User: I want to understand what makes a minibinder better against one target, a Rieske domain-containing protein from bacteria.
The target sequence is: MWFWVTADADVRCDHKLGRVAMIAGEDFVFVGARPVVTGDEPLRRPIGGCPNVNVGIKPCTTTFDVQTGRSGFVTIAGRPVIRADLAGTTDGTPQGGVRYRVEHPGQLLVSEMP
The 77-residue starting binder is: VSLRRTGKAKAVEATLRYYSDGKRRTERGTIDLAKNPDEQASRRLAKMQRARERLEREARENGEEPPPSNFDLRAIN

Folding the sequences together gives this model.
């Protein structure tokens, strides 16, 4: 069971302090007065506050992809709802090895079975 | 689930697509944004999630991969 992700979700890089600035473009479907995140909206989102920086170490600053978390069942205007099992990679060092995940989906009212 | 009016939209179309007996089926309904849209949307979503769960359970009991299904919400004028 995974809750749907809303625009104010707490989404962070694997380093725990980098916060993804999530966005939701849909303006007609809400949970708890918050718009639901769909489709490709988690792509290329800014990450602020990642502490993983040193000589030759790039901090997480941007999300690259969505590896998990797109609903296989519910879509809004053809775009899959994003679930709390959202995860993907960031641009942080080591490349391809750093991910981001949902710490809190933004609401605890609506969920779906995987 | 809450639905809000977008400037031009008067309703939301809810569409369930699934397979039954090897045939693709589509069920559509309309949610009037002027008439308790949140209750209608939430009840319809819950009903469709239960239908999905039943279809998936039946497929797994037969040792099969669950056929694809989809529930879509789309604003309409």
């Amino acid at each position: 069971m995974w809750f749907w992700v809303t625009a104010d979700a707490d989404v962070r890089c694997d380093h725990k302090l980098g916060r993804v600035a999530m966005i939701a473009g849909e303006d007609f479907v809400f949970v708890g007065a918050r718009p639901v995140v769909t489709g490709d909206e988690p792509l290329r989102r800014p990450i602020g506050g990642c502490p993983n920086v040193n000589v030759g170490i790039k901090p997480c600053t941007t999300t690259f992809d969505v590896q998990t978390g797109r609903s296989g069942f519910v879509t809004i205007a053809g775009r899959p709802v994003i679930r709390a099992d959202l995860a993907g990679t960031t641009d942080g060092t080591p490349q391809g090895g750093v991910r981001y995940r949902v710490e809190h989906p933004g609401q605890l009212l609506v969920s779906e079975m995987p | 689930v809450s639905l809000r009016r977008t400037g031009k939209a008067k309703a939301v179309e809810a569409t369930l697509r699934y397979y039954s007996d090897g045939k693709r089926r589509t069920e559509r309904g309309t949610i009037d944004l002027a008439k308790n849209p949140d209750e209608q949307a939430s009840r319809r979503l819950a009903k469709m999630q239960r239908a999905r769960e039943r279809l998936e359970r039946e497929a797994r009991e037969n040792g099969e991969e669950p056929p694809p299904s989809n529930f879509d919400l789309r604003a309409i004028n």
How does the binder sit before anything changes?

Model: It uses three regions. Its N-terminal loop, V1 to T6, runs by target residues F28 to F30, with S2 and R4 pairing backbone to backbone with F30 and F28, while V1 packs on target W4 and V110. Its helix brings L45 to W4, M48 to F73, and Q49 and R52 to the backbone of the 111–114 loop. Its last strand, N70 to A75, lies along target residues F73 to A77: F71 and L73 make backbone hydrogen bonds there, and the side chains of N70 and D72 add their own. Everything here, shapes and outcomes alike, comes from computer models; nothing has been tested at the bench.

User: The first round changes the last strand at two places, D72S/R74E. What happens?

Model: The pair is predicted to be very harmful, so the starting design stays the running best. D72's side chain hydrogen-bonds to target T75 and to the backbone of A77 and G78, and R74 packs on A77. With both mutations the model no longer finds a placement it trusts, so there are no new contacts to read. Serine is shorter than aspartate and uncharged, and glutamate reverses arginine's charge; either could be the cause, and this round can't separate them.

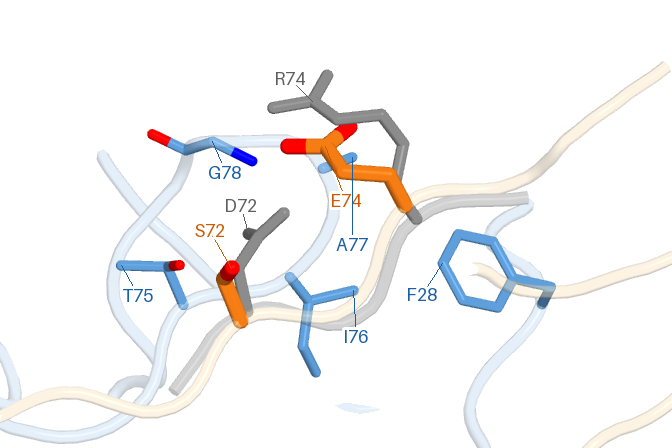
D72S and R74E near target residues F28, T75, I76, A77 and G78, with the old side chains gray, the new ones orange and the target's residues blue. Dashes in these pictures mark polar contacts in a single prediction; a bond that most other predictions lack is treated as absent in the text.

User: Next, still from the starting design, N70V/F71Y, two neighbors in that strand. How do they do?

Model: Predicted affinity is much lower, and the running best doesn't change. The N70 side chain hydrogen-bonds to T75 and to the backbone of F73; F71 packs on F73 and pairs through its backbone with F73 and T75. The changed binder has no trustworthy pose. A plausible reason is that valine's side chain can't hydrogen-bond as asparagine's does, though the tyrosine came along with it.

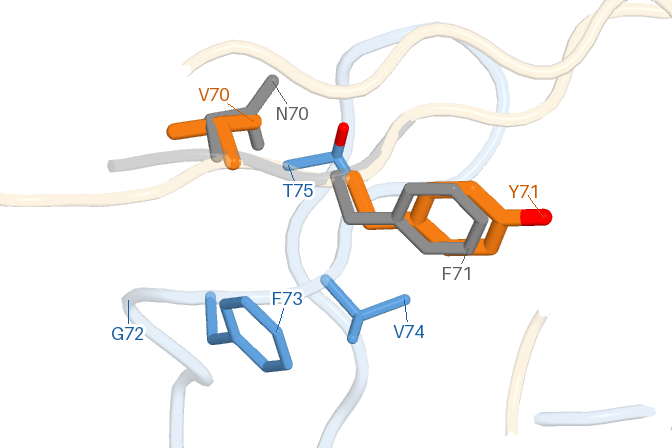
N70V and F71Y beside target residues G72, F73, V74 and T75.

User: What about a different residue at the same spot, N70T, joined with A75I further along the strand?

Model: This one ranks about level with the starting design, so it is not carried forward. T70 loses both asparagine hydrogen bonds and only grazes target G72 and F73, while I75 stays on F28 as alanine did. Elsewhere Q49 now reaches F73 and F71 touches V74. Perhaps those added contacts, or the larger side chain at 75, offset what position 70 gives up; the pair can't say which.

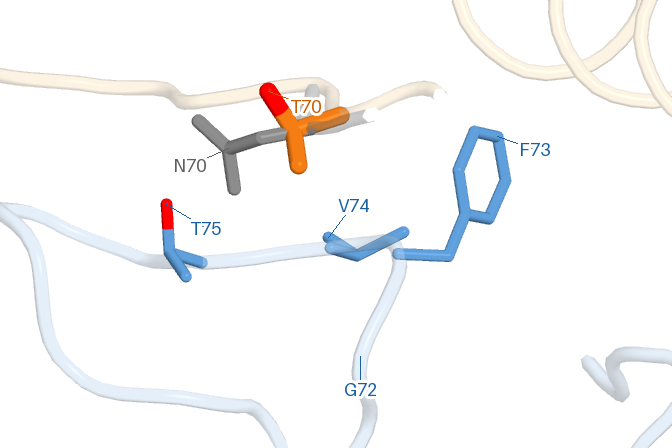
N70T beside target residues G72, F73, V74 and T75.

User: Now a round touching both ends of the binder, V1T/R74Q. Does it bind better or worse?

Model: Much worse, by prediction, and the starting design remains the running best. V1 sits on target W4 and V110, and R74 on A77, but the variant has no confident placement, so the fate of those contacts is unknown. Threonine is more polar than valine, which may suit a greasy spot less well. Glutamine also removes arginine's charge, so the blame is shared.

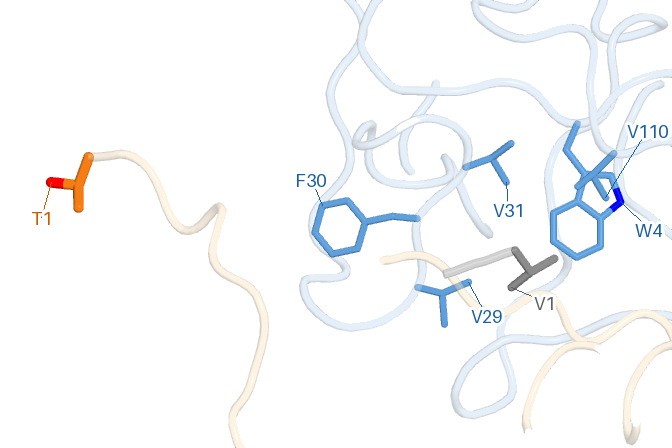
V1T laid onto the earlier design's pose, near target residues W4, V29, F30, V31 and V110.

User: S2F/L73N is next, one mutation in the N-terminal loop and one in the last strand. What is the outcome?

Model: It is predicted to be very harmful, and it is dropped. S2 pairs with F30 through its backbone and also packs on it; L73 pairs with T75 and A77 the same way. Again the model settles on no reliable pose. Phenylalanine is far bulkier than serine, and asparagine is polar where leucine is greasy, so either swap might upset the fit.

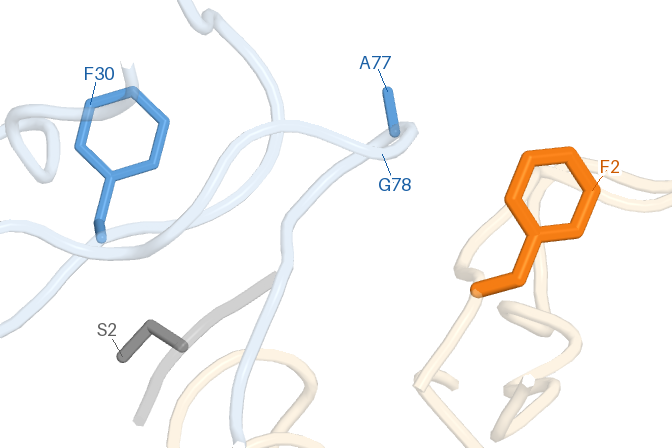
S2F laid onto the earlier design's pose, near target residues F30, A77 and G78.

User: T6K/A75L then pairs a loop position with the strand's end. Where does it rank?

Model: Higher than the starting design, so T6K/A75L becomes the running best. T6 packs on target D27 and F28; K6 lies loosely by E26 and D27 instead. L75 packs on F28, as A75 did, but with a larger greasy side chain. Lysine's positive charge beside two acidic residues and more bulk against a phenylalanine both make sense as causes, and the round doesn't divide the credit.

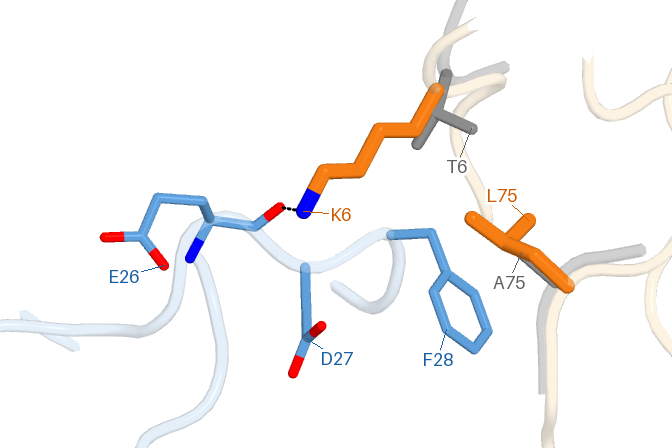
T6K and A75L near target residues E26, D27 and F28.

User: Building on that, R5K/S69P changes one loop residue near each end. Is it helpful?

Model: Yes, it is predicted to be helpful, and it is kept as the new running best. The contacts don't show why. Position 5 has no steady contact with the target before or after, and P69 packs on F73 just as S69 did. The helix residue E53 even loses its contact with target M113.

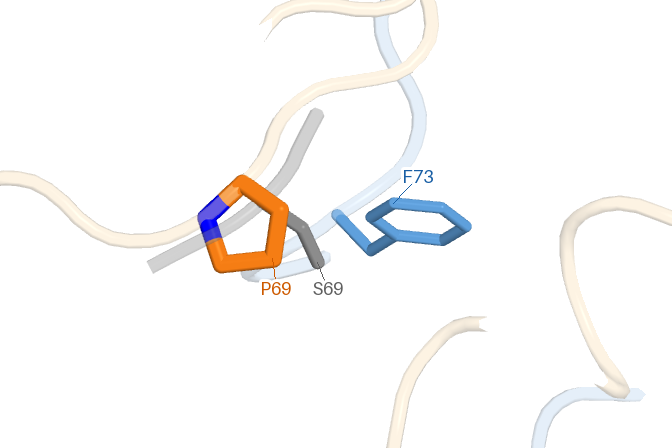
S69P near target residue F73.

User: From this new running best, what does Q49M/N70V do, with one mutation in the helix and one in the strand?

Model: Predicted affinity falls sharply, so neither mutation is kept. Q49's side chain hydrogen-bonds to the backbone of target S111; M49 gives that up and packs on W4. V70 loses asparagine's hydrogen bonds and just brushes F73, and the binder's L16 and M48 both come off F73. Swapping two polar side chains for greasy ones probably costs hydrogen bonds that the new contacts don't repay.

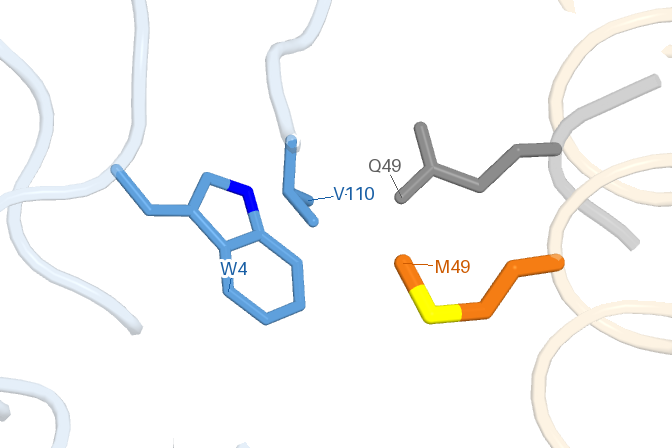
Q49M with the old binder laid onto the new pose, near target residues W4 and V110.

User: L45V/L73N trims a helix leucine and puts asparagine at 73. How does it fare?

Model: It ranks far lower, and the running best stands. In the current design L45 packs on target W4 and V74, while L73 packs on F28 and pairs through its backbone with T75 and A77. The variant has no dependable pose. Asparagine's polarity beside F28 is a likely problem, but valine is also smaller than leucine, and the two aren't tested apart.

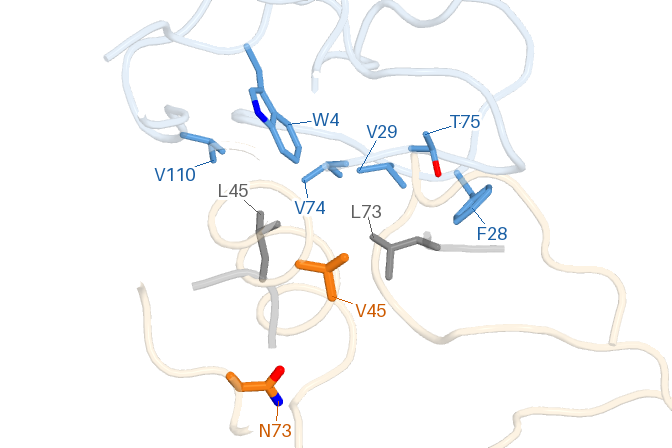
L45V and L73N laid onto the earlier design's pose, near target residues W4, F28, V29, V74, T75 and V110.

User: What if the helix alone changes, with L45I/Q49P?

Model: That is predicted to bind worse, though the drop is milder than in the previous round, and it isn't carried forward. I45 still packs on W4 but leaves V74. P49 has no steady contact, so the hydrogen bond to the S111 backbone is gone. Proline has no side-chain group to replace it, which may explain part of the loss.

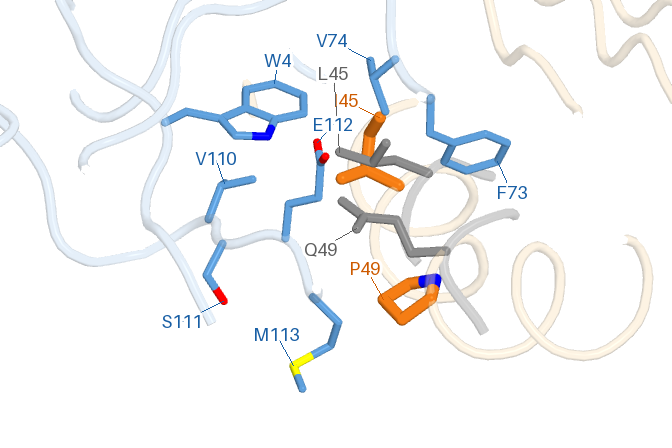
L45I and Q49P near target residues W4, F73, V74, V110, S111, E112 and M113.

User: Back to the strand with F71Y/D72H. Better or worse?

Model: Far worse, according to the predictions, so both are set aside. Y71 keeps phenylalanine's contacts and adds one with target V74. H72 still meets T75 but loses the hydrogen bonds to the backbone of A77 and G78. Around them, N70 loses its bond to the F73 backbone, and R52 swaps M113's backbone for G72's. The loss of aspartate's negative charge and hydrogen bonds looks the likelier cause, since tyrosine keeps its place.

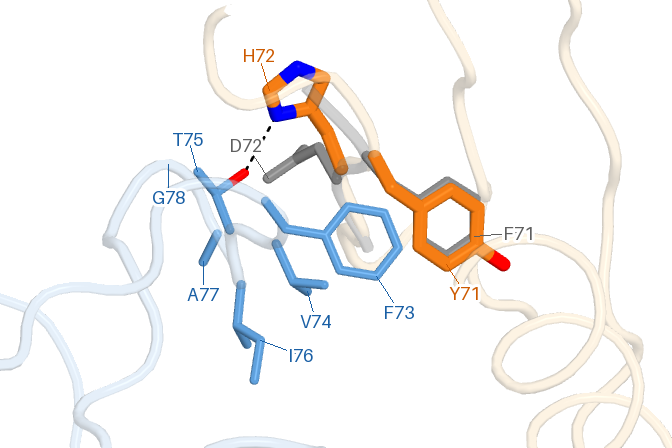
F71Y and D72H near target residues F73, V74, T75, I76, A77 and G78.

User: F71Y comes round again, this time as F71Y/I76V. What now?

Model: Now it ranks higher, and F71Y/I76V becomes the running best. Y71 repeats phenylalanine's contacts exactly, with packing on F73 and backbone pairing to F73 and T75, and position 76 doesn't steadily touch the target with either residue. So the contacts leave the gain unexplained. What the round does show is that tyrosine at 71 is compatible with a better design.

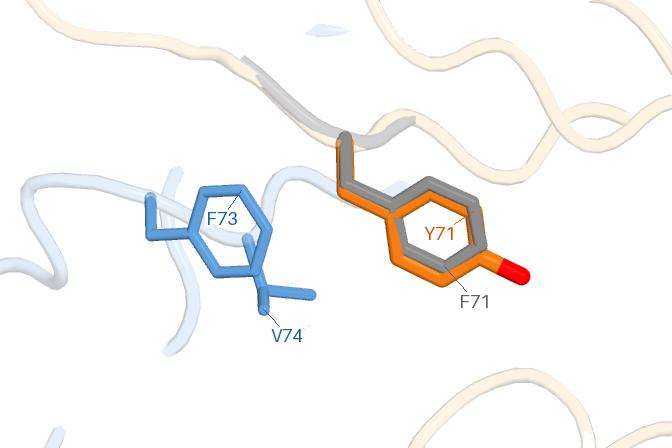
F71Y near target residues F73 and V74.

User: With tyrosine now in place, what does Y71L/L73V do?

Model: Predicted affinity is far lower, and Y71 and L73 stay. L71 keeps the backbone pairing but no longer packs on target F73. V73 holds its contacts and even picks up I76. Meanwhile L16 leaves F73 and Q49 moves onto it. The lost aromatic ring at 71 is a reasonable suspect, because valine's listed contacts look intact.

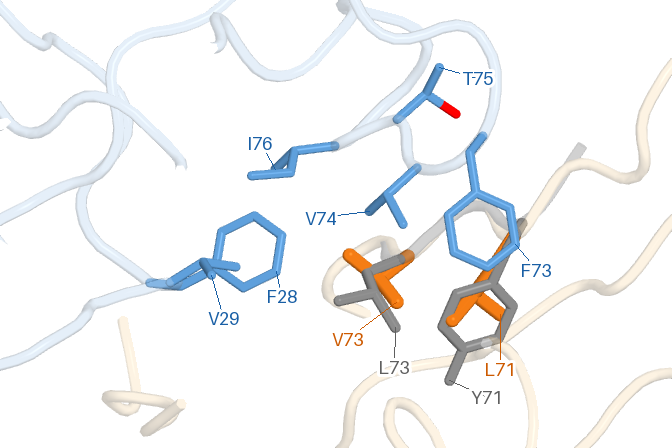
Y71L and L73V near target residues F28, V29, F73, V74, T75 and I76.

User: And N70W/L75V, again in that strand?

Model: It is predicted to be very harmful, leaving the running best as it was. W70 merely skims target F73 and T75, without asparagine's hydrogen bonds, and P69 comes off F73. V75 still packs on F28. Tryptophan is probably too large for this place and a poor stand-in for asparagine, though the smaller valine may add to the loss.

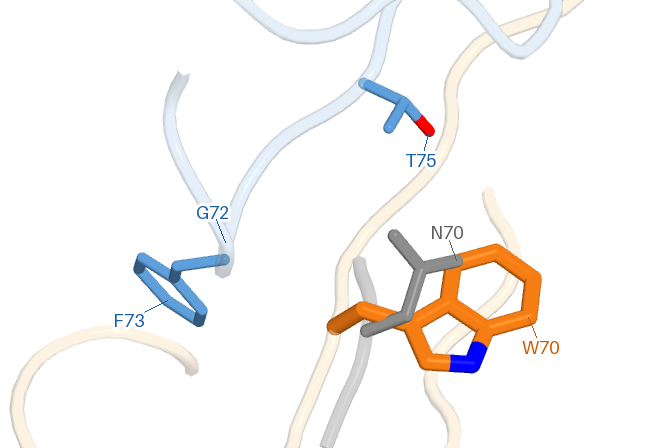
N70W near target residues G72, F73 and T75.

User: Suppose the ring moves along the strand, with Y71V/L73Y. Does the target accept that?

Model: Not in the predictions: the variant ranks far lower and is dropped. Both positions keep their backbone pairing. V71 trades F73 for V74, while Y73 stays on F28 and adds V74. Several contacts are gained, including S2 on F30 and Q49 on F73, yet the ranking still collapses. An aromatic ring at 73 doesn't seem to make up for losing the one at 71, though Y73 may also do harm itself.

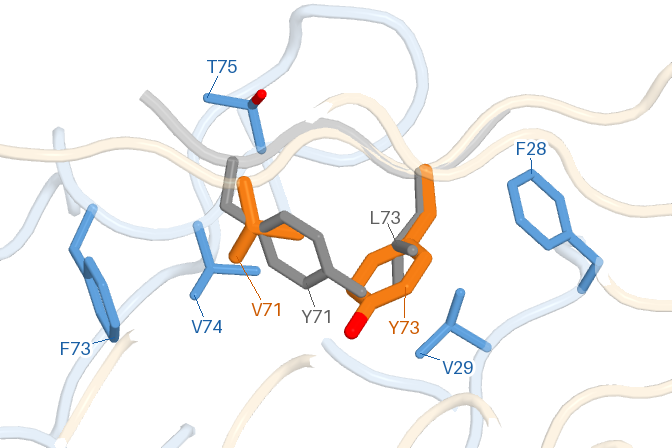
Y71V and L73Y near target residues F28, V29, F73, V74 and T75.

User: S2A/Q49F goes back to the loop and the helix. What is its effect?

Model: It is predicted to be harmless, about level with the running best, and it isn't adopted. A2 keeps the backbone pairing with F30, which doesn't depend on serine's side chain. F49 gives up the hydrogen bond to S111 but packs on W4, F73, V74 and E112. A large aromatic side chain may repay the lost polar contact here.

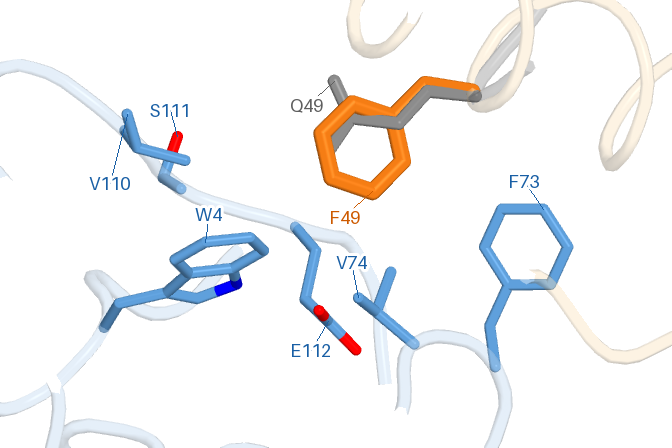
Q49F near target residues W4, F73, V74, V110, S111 and E112.

User: R4L/L75A takes the charge from a loop residue and returns 75 to alanine. How does it rank?

Model: Much lower, so the running best keeps R4 and L75. R4 pairs with target F28 through its backbone and packs on F30, and L75 packs on F28. The variant gives no pose to rely on. Alanine at 75 was workable in the starting design, so losing arginine's charge is the stronger suspect, though the surrounding sequence has changed since then.

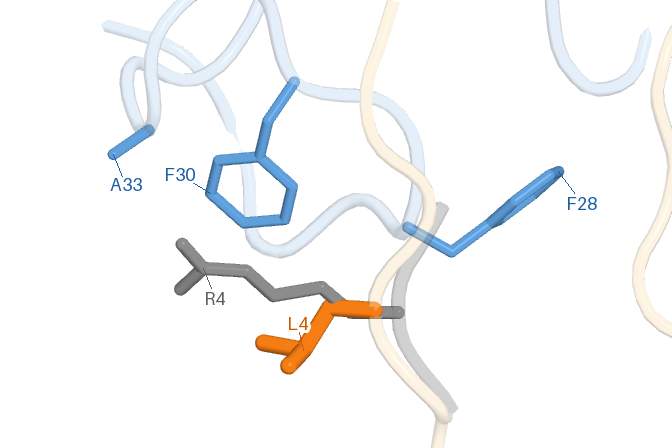
R4L laid onto the earlier design's pose, near target residues F28, F30 and A33.

User: And N70S/Y71L, at the two neighboring strand positions?

Model: It is predicted to bind far worse, and it is rejected. S70 only grazes target F73 and makes neither of asparagine's hydrogen bonds. L71 keeps its backbone pairing but loses the packing on F73, L16 also leaves F73, and D72 loses its bond to the A77 backbone. Serine's shorter reach and leucine's missing ring may both contribute.

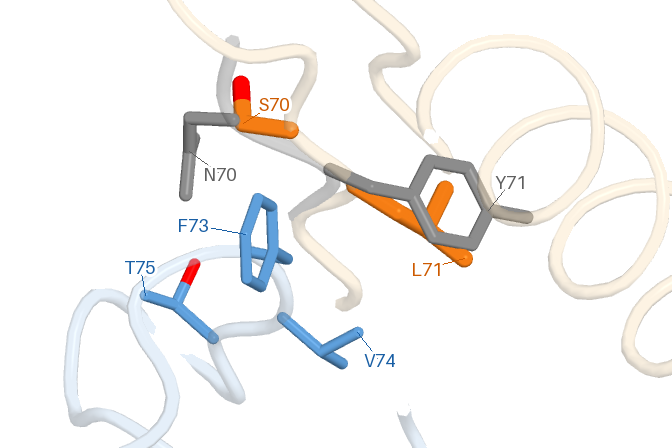
N70S and Y71L near target residues F73, V74 and T75.

User: That was the last round. Which design comes out on top?

Model: The running best from F71Y/I76V does. It carries T6K, A75L, R5K, S69P, F71Y and I76V, and it is predicted to bind far better than the starting design. In its final model K6 packs on target E26 and hydrogen-bonds to its backbone.
The final sequence is: VSLRKKGKAKAVEATLRYYSDGKRRTERGTIDLAKNPDEQASRRLAKMQRARERLEREARENGEEPPPPNYDLRLVN

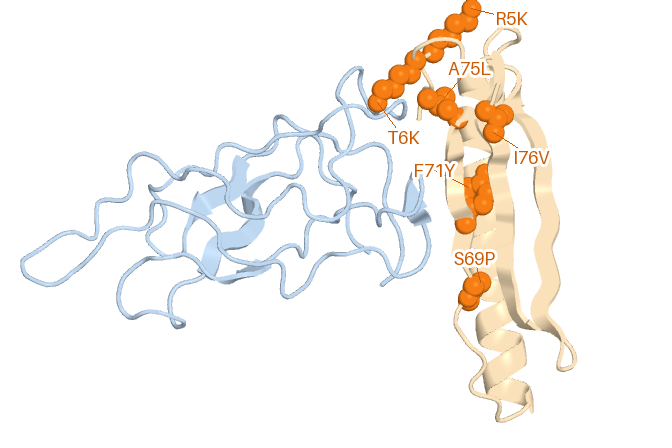
The whole final complex, with the target pale blue, the binder pale orange and the side chains that differ from the start shown as orange spheres.

User: So what does this target want from a binder?

Model: Above all, the predictions favor a last strand that pairs with target F73 to A77 and carries the right side chains. Position 71 wants an aromatic ring on F73: phenylalanine and tyrosine both work, while every round with leucine or valine there falls sharply. Position 72 wants aspartate; serine and histidine both come with large losses. Position 73 favors leucine beside F28, since asparagine, valine and tyrosine all appear in poor rounds, though always with a partner. Position 70 favors asparagine and its hydrogen bonds over valine, tryptophan or serine, but threonine beside A75I costs nothing overall, so that rule is softer. Position 75 suits a greasy side chain on F28, with leucine part of a better design.

In the N-terminal loop, the predictions favor V1 on W4 and V110, arginine at 4, and lysine at 6 near the acidic E26 and D27. Position 2 tolerates alanine; phenylalanine there appears only in a failed pair. In the helix, L45 looks best left alone, and 49 can be glutamine, bonding to S111, or phenylalanine, packing widely, while proline and methionine sit in poorer rounds.

What to avoid, then, is trading the strand's hydrogen-bonding side chains for greasy ones, losing the ring at 71, or changing the charge at 72. R74 also belongs with the cautions, as both rounds that replace it fail, but D72S and V1T share the blame. Most mutations came in pairs, so these are leanings rather than proofs. Contacts such as R52 with the 113–114 backbone and M48 with F73 were never varied directly, so their importance remains open.